Nanobody substitutions against a Caldisphaera DUF296 protein

The target was a DUF296 domain-containing protein from Caldisphaera sp.: MKHRIDKNFIIAKLDKDEDLMFQLENLAVLYNINAGIILTGIGMLKNFEVGYFNGSNYDSININERYELVSMHGSITKNEPRLHIHVGLASPKKELIGGHLIRATVDPLVELTILKIDGSFSRVYNPETNLKEFDPVI

The starting nanobody, numbered sequentially rather than by an antibody scheme, was: QVQLQESGGGLVQAGGSLRLSCAVSGIISSLSGTYWYRQAPGKQRELVAIIYSLGSTAYADSAKGRFTISRDNTKNTVYLQMDNLKPEDTAVYYCNAFSPLNAYWGQGTQVTVSS

Co-folded model of the target and the binder:
């Protein structure tokens, strides 16, 4: 992975066979990100898992084929789960699928930009939804 | 709902080996994977390794070639095998089990590598 920060923008290029979620966590630690926005991610992914929240759990699928990463957006918080990321992925036939990103391997590359915001974002448990919900205030 | 118990830390001479264990109990069916982190005194917590529930792994550059993360599904235990230990590996090691919804931490286990 190659990366740098310019003002509040963290720009990274991930290389083949790198773990996308691991490298995002690594960037969050390295740049001390307690409030972040994933502005863009493009490239290709293989060996990925995307989920759909069914009200209680995530129903997920695993795809080993290499897909085009056509969209990637998310938030980074100070507490867990630190990463909340949704993706859109296009098959070799250009069929789009997507959902809540759980894991992915980079192949051949991913280009991404993260906006570092001063202060912090939190995840706060809500028993009504059974989710740790995004809170931009505390 | 999920509890983690780390073990296997201790004092070891440089060049030695340790195996850390992270025993996971409770409702584990929704877990996506387990990280190992470490934190040395006065430093930020850093990633060491991950194993996903489906078995794929990734490592920090500092751990590649020396450390191996593994899982015993019959015991619900994640291991970190640490070989060729260096004084720079001295830290408290934490396991962190996660799902899309939640994350759970152990209390940590001390690893001390003497020269």

Every structure and outcome here was predicted by computer, and nothing was measured in a laboratory.

1. The first candidate combined Leu54Glu in the nanobody's CDR2 with Asn102Asp in CDR3, and predicted affinity rose. Leu54 had only grazed the target's Glu49, Asn62 and Arg103, while Asn102 had brushed its Lys132. Now Glu54 formed a salt bridge with Arg103, and Asp102 did likewise with Lys132. Matching charges probably helped, although neither substitution could be credited alone. Both were carried forward in the incumbent, the best design so far.

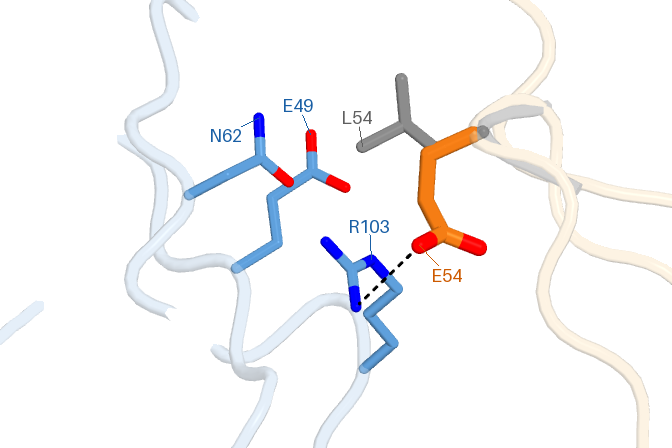
Leu54Glu beside target Glu49, Asn62 and Arg103, with the old side chain gray, the new one orange and target residues blue. The close-ups each come from a single predicted structure, whose polar contacts are dashed; a bond that most other predictions lack is treated as absent in the text.

2. Tyr52Ile, in CDR2, was predicted to be severely damaging. Tyr52 had hydrogen-bonded to the target's Asp19 and rested against both Asp19 and Arg103. Isoleucine has neither the hydroxyl nor the flat ring, which may explain the loss, but the candidate could not be placed reliably on the target, so its contacts were unknown. The incumbent stayed.

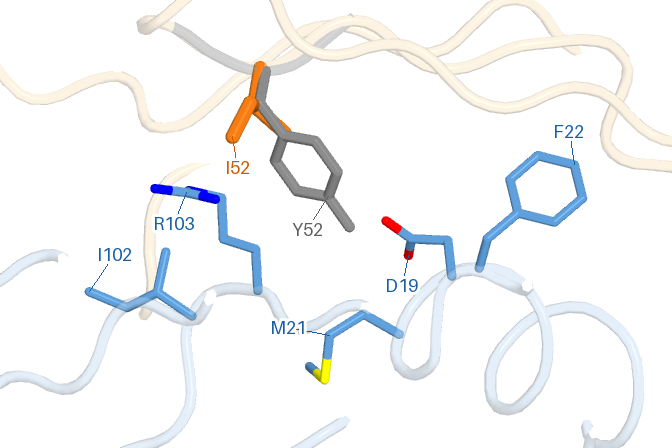
Tyr52Ile laid onto the earlier design's pose, with target Asp19, Met21, Phe22, Ile102 and Arg103.

3. With Asn96Lys, in CDR3, computed binding went up. The asparagine had scarcely reached the target's Glu80, whereas lysine formed salt bridges with Glu80, in a loop, and Glu25, in a helix. A long, positively charged side chain appeared well suited to the space between these acidic residues. This candidate became the incumbent.

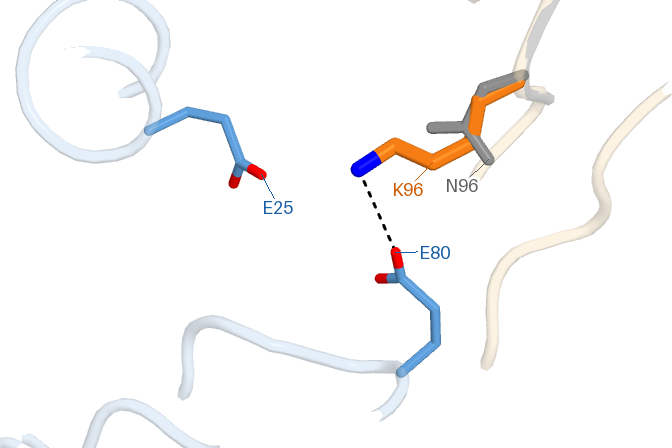
Asn96Lys with the target's Glu25 and Glu80.

4. Pro100Tyr, also in CDR3, was predicted to destabilize the complex greatly. Proline had nestled against target Tyr58, His100 and Ile102. Tyrosine instead lay against Phe53, Tyr58 and Leu131, and hydrogen-bonded to Asn130 and the backbone of Ser56. The nanobody's neighboring Leu101 exchanged target Phe53 and Tyr58 for Leu131. The new hydrogen bonds evidently did not compensate, perhaps because the compact, rigid proline had held the loop in a shape that fitted. Proline was retained.

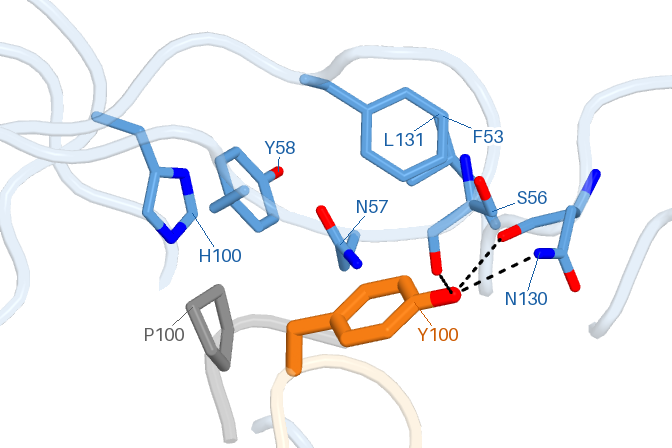
Pro100Tyr among target Phe53, Ser56, Tyr58, His100, Asn130 and Leu131.

5. The next candidate paired Tyr52Lys in CDR2 with Asp102Phe in CDR3, and predicted affinity fell steeply. It gave up the tyrosine that bonded to target Asp19 and the acid that paired with target Lys132, and it may have brought a positive charge close to target Arg103. The modelled arrangement was too uncertain to show what either new residue did, and their effects could not be separated. Neither was kept.

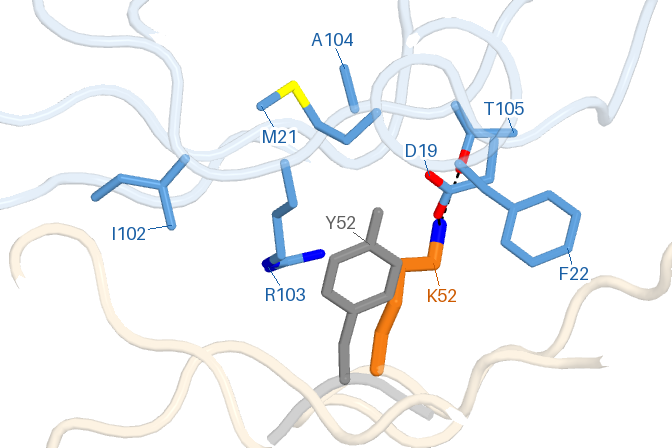
Tyr52Lys with target residues including Asp19, Phe22 and Arg103.

6. Ser32Ile and Tyr35Gln were made together in CDR1, and computed binding went down. Ile32 leaned on the target's Ile102, which serine had only skimmed. Tyr35 had lightly touched target Met21, Phe22 and Glu25, and glutamine kept just a faint contact with Glu25. Elsewhere in the nanobody, Tyr37 settled against Glu25, but Ala58 lost target Phe22 and Pro100 lost target His100 and Ile102. Those losses may have outweighed the gains, with either substitution possibly responsible. The incumbent was unchanged.

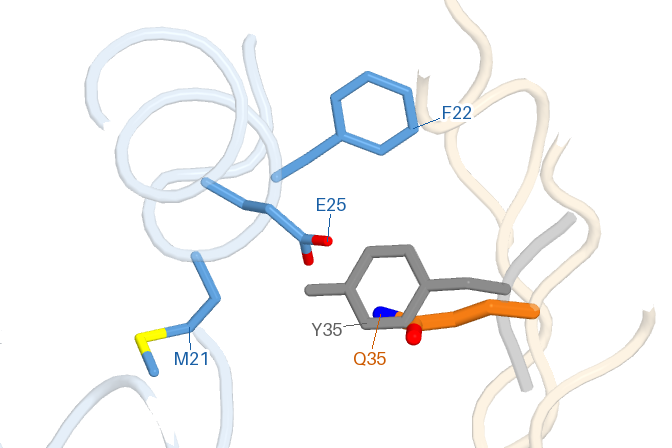
Tyr35Gln near the target's Met21, Phe22 and Glu25.

7. Ser32Asp in CDR1, together with Glu54Lys in CDR2, was predicted to be damaging. Lys54 still lay along target Arg103, but the salt bridge had given way to a meeting of like charges. Asp32 made closer contact with target Ile102 than serine had, while the nanobody's Pro100 lost its hold on that residue. Either the charge reversal or the disturbance around Pro100 could have accounted for the result, and the pair was dropped.

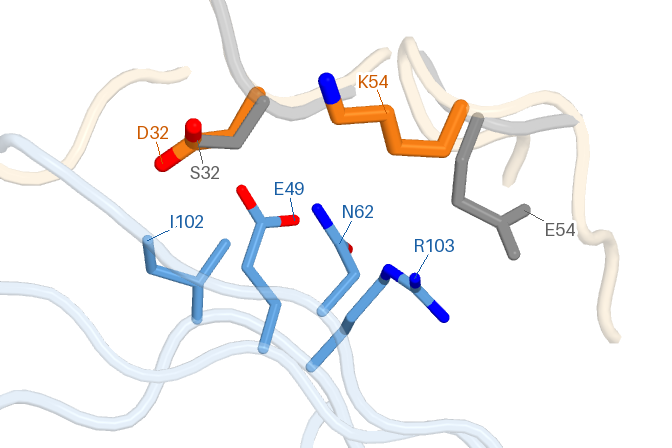
Glu54Lys and Ser32Asp with target Glu49, Asn62, Ile102 and Arg103.

8. When Leu101Gly was made in CDR3, predicted affinity fell. Leucine had sat against the target's aromatic Phe53 and Tyr58, whereas glycine made only glancing contact with Tyr58, Pro81 and Lys132. Removing the side chain probably uncovered a hydrophobic patch and may also have loosened the loop. Leucine remained in the incumbent.

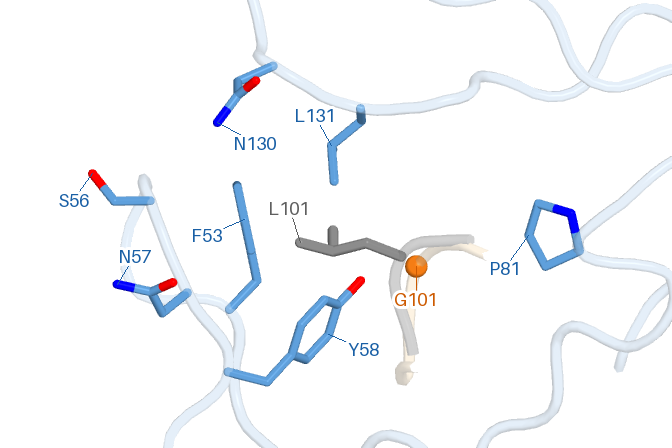
Leu101Gly with target residues including Phe53, Tyr58, Pro81 and Leu131.

9. Ser30Tyr, in CDR1, was predicted to be tolerated, leaving computed binding about level. Serine had hardly met Asn57, in a target loop, and the larger tyrosine rested against it. Extra contact with this polar, seemingly peripheral residue appeared to offer little, and the substitution was not carried forward.

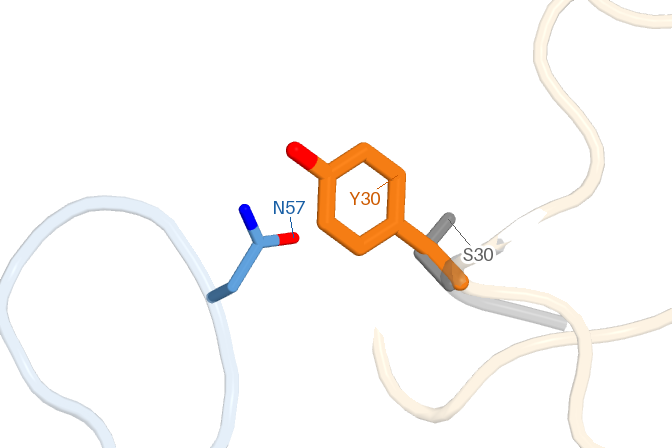
Ser30Tyr next to the target's Asn57.

10. Lys96Tyr, in CDR3, sent computed binding sharply down. Tyrosine lay against target Glu80 and hydrogen-bonded to it, but lysine's salt bridges to Glu25 and Glu80 were gone. Taken with the earlier asparagine, this suggested that the site rewarded positive charge, for which a neutral hydrogen-bond donor was a poor replacement even when it could reach. The incumbent kept Lys96.

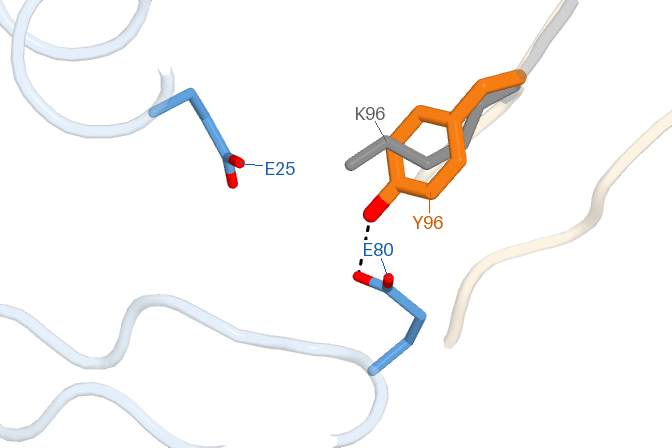
Lys96Tyr with the target's Glu25 and Glu80.

11. A candidate carrying Ser32Tyr in CDR1 and Lys96Asn in CDR3 was predicted to destabilize the complex strongly. Unlike serine, Tyr32 hydrogen-bonded to target His100 and pressed on Ile102, while Asn96 traded the salt bridges for a marginal contact with Glu80. The nanobody's Phe98 and Trp105 gained packing against target Pro81 and Glu80, respectively. However, its Tyr37 lost a hydrogen bond to Glu25, its Pro100 left Ile102 and its Leu101 left Tyr58.

Undoing Asn96Lys probably contributed, but Tyr32 may have too: isoleucine, aspartate and tyrosine at position 32 had each engaged target Ile102 as Pro100 lost it, though always alongside another substitution. The incumbent stood.

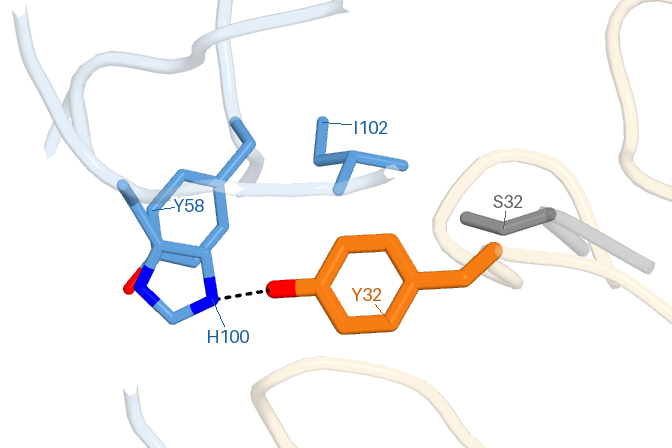
Ser32Tyr with target Tyr58, His100 and Ile102.

12. With Glu54Trp, in CDR2, predicted affinity fell a long way. Tryptophan still lay against target Arg103 but could not form a salt bridge. The nanobody's Tyr52 also lost Arg103, and its Pro100 lost target His100 and Ile102. This single substitution supported the value of glutamate here, although the bulk of the indole ring may have mattered as well as the missing charge. Glu54 was retained.

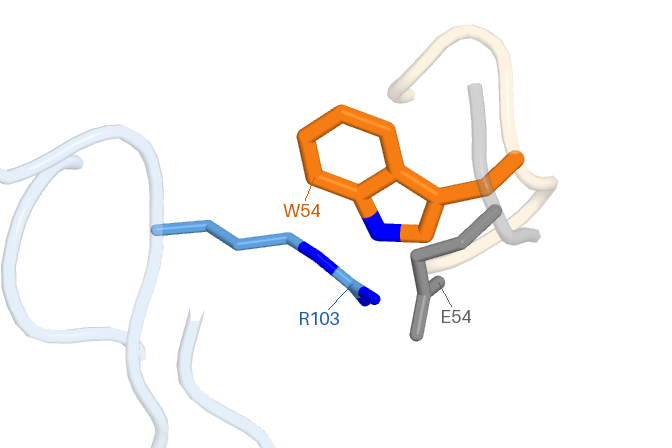
Glu54Trp beside the target's Arg103.

13. Ile50Leu, in CDR2, was predicted to be advantageous. Both side chains rested on Phe22 in the target's helix. Elsewhere, the nanobody's Tyr37 gained packing against target Glu25, while its Pro100 lost target His100. Moving the side chain's branch point may have eased the fit against the helix, but the contacts did not clearly explain the gain. This candidate became the incumbent.

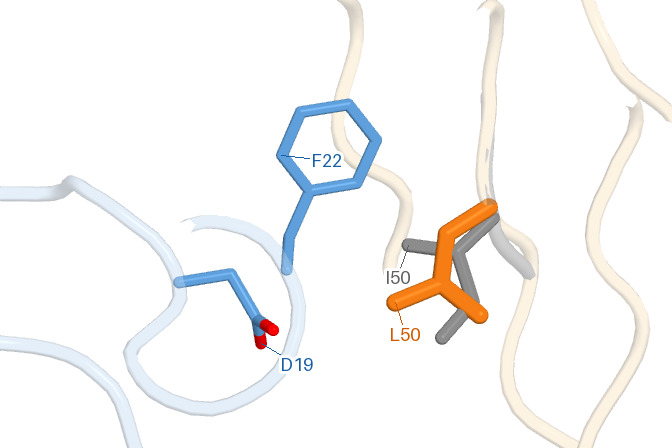
Ile50Leu with the target's Asp19 and Phe22.

14. After Tyr35Arg, in CDR1, computed binding went down. In the incumbent, Tyr35 now sat against target Phe22 and Glu25. Arginine replaced that packing with a salt bridge to Glu25, while the nanobody's Lys96 lost its own bridge to the same residue, suggesting that the positive charges competed. In addition, nanobody Ala60 gained contact with Phe22, but Leu47 and Asp102 lost packing against target Asn26 and Lys132, respectively. Tyrosine stayed.

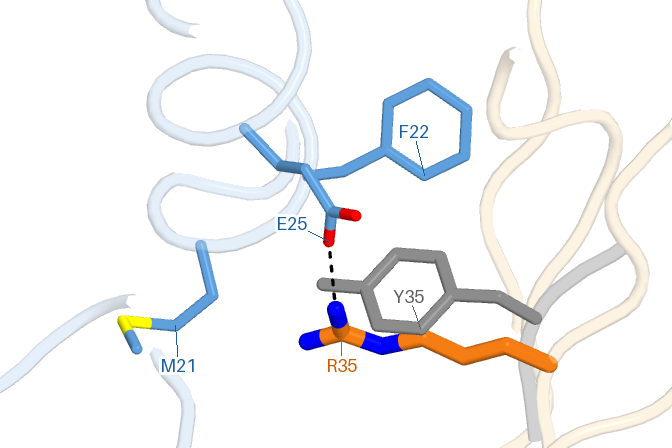
Tyr35Arg near target Met21, Phe22 and Glu25.

15. Leu101Phe, in CDR3, left predicted affinity essentially unchanged. Phenylalanine preserved leucine's contacts with target Phe53 and Tyr58 and extended to Asn57 and Leu131. The nanobody's Gln44 gained a hydrogen bond to the backbone of target Val29, but its Pro100 lost target Ile102 and its Trp105 no longer hydrogen-bonded to Glu80. Gains and losses may have cancelled, and the incumbent kept leucine.

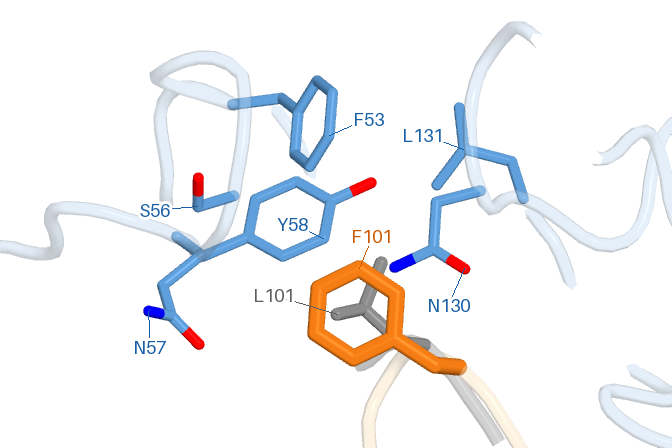
Leu101Phe among target Phe53, Asn57, Tyr58 and Leu131.

The best design overall was candidate 13, which carried Ile50Leu, Leu54Glu, Asn96Lys and Asn102Asp. Its interface was modelled with confidence, and its predicted binding was far better than that of the starting nanobody.

Its sequence was: QVQLQESGGGLVQAGGSLRLSCAVSGIISSLSGTYWYRQAPGKQRELVALIYSEGSTAYADSAKGRFTISRDNTKNTVYLQMDNLKPEDTAVYYCKAFSPLDAYWGQGTQVTVSS

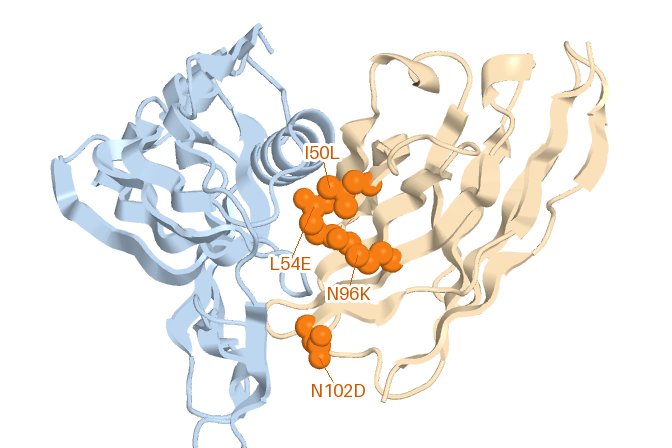
The whole final complex, with the target pale blue, the nanobody pale orange and the side chains that differ from the start as orange spheres.

Against this target, the predictions favored complementary charges: lysine at nanobody position 96 for target Glu25 and Glu80, glutamate at 54 for Arg103, and probably aspartate at 102 for Lys132, though that was never tested alone. They also favored leucine at 50 against target Phe22, tyrosine at 52 for Asp19 and Arg103, proline at 100 against Tyr58 and Ile102, and a sizeable hydrophobic residue at 101, leucine or phenylalanine, over Phe53 and Tyr58. The nanobody's Tyr35, Ala58 and framework residues Tyr37 and Leu47 lined the target's helix, while its Ala103 and Trp105 met Glu80.

The predictions argued against removing or reversing the paired charges, replacing Tyr52, enlarging Pro100 to tyrosine, stripping the side chain from position 101, or adding a rival positive charge at 35. Less certainly, they favored leaving Ser32 small. Added contacts alone were a poor guide to computed binding, especially when existing ones were lost in exchange.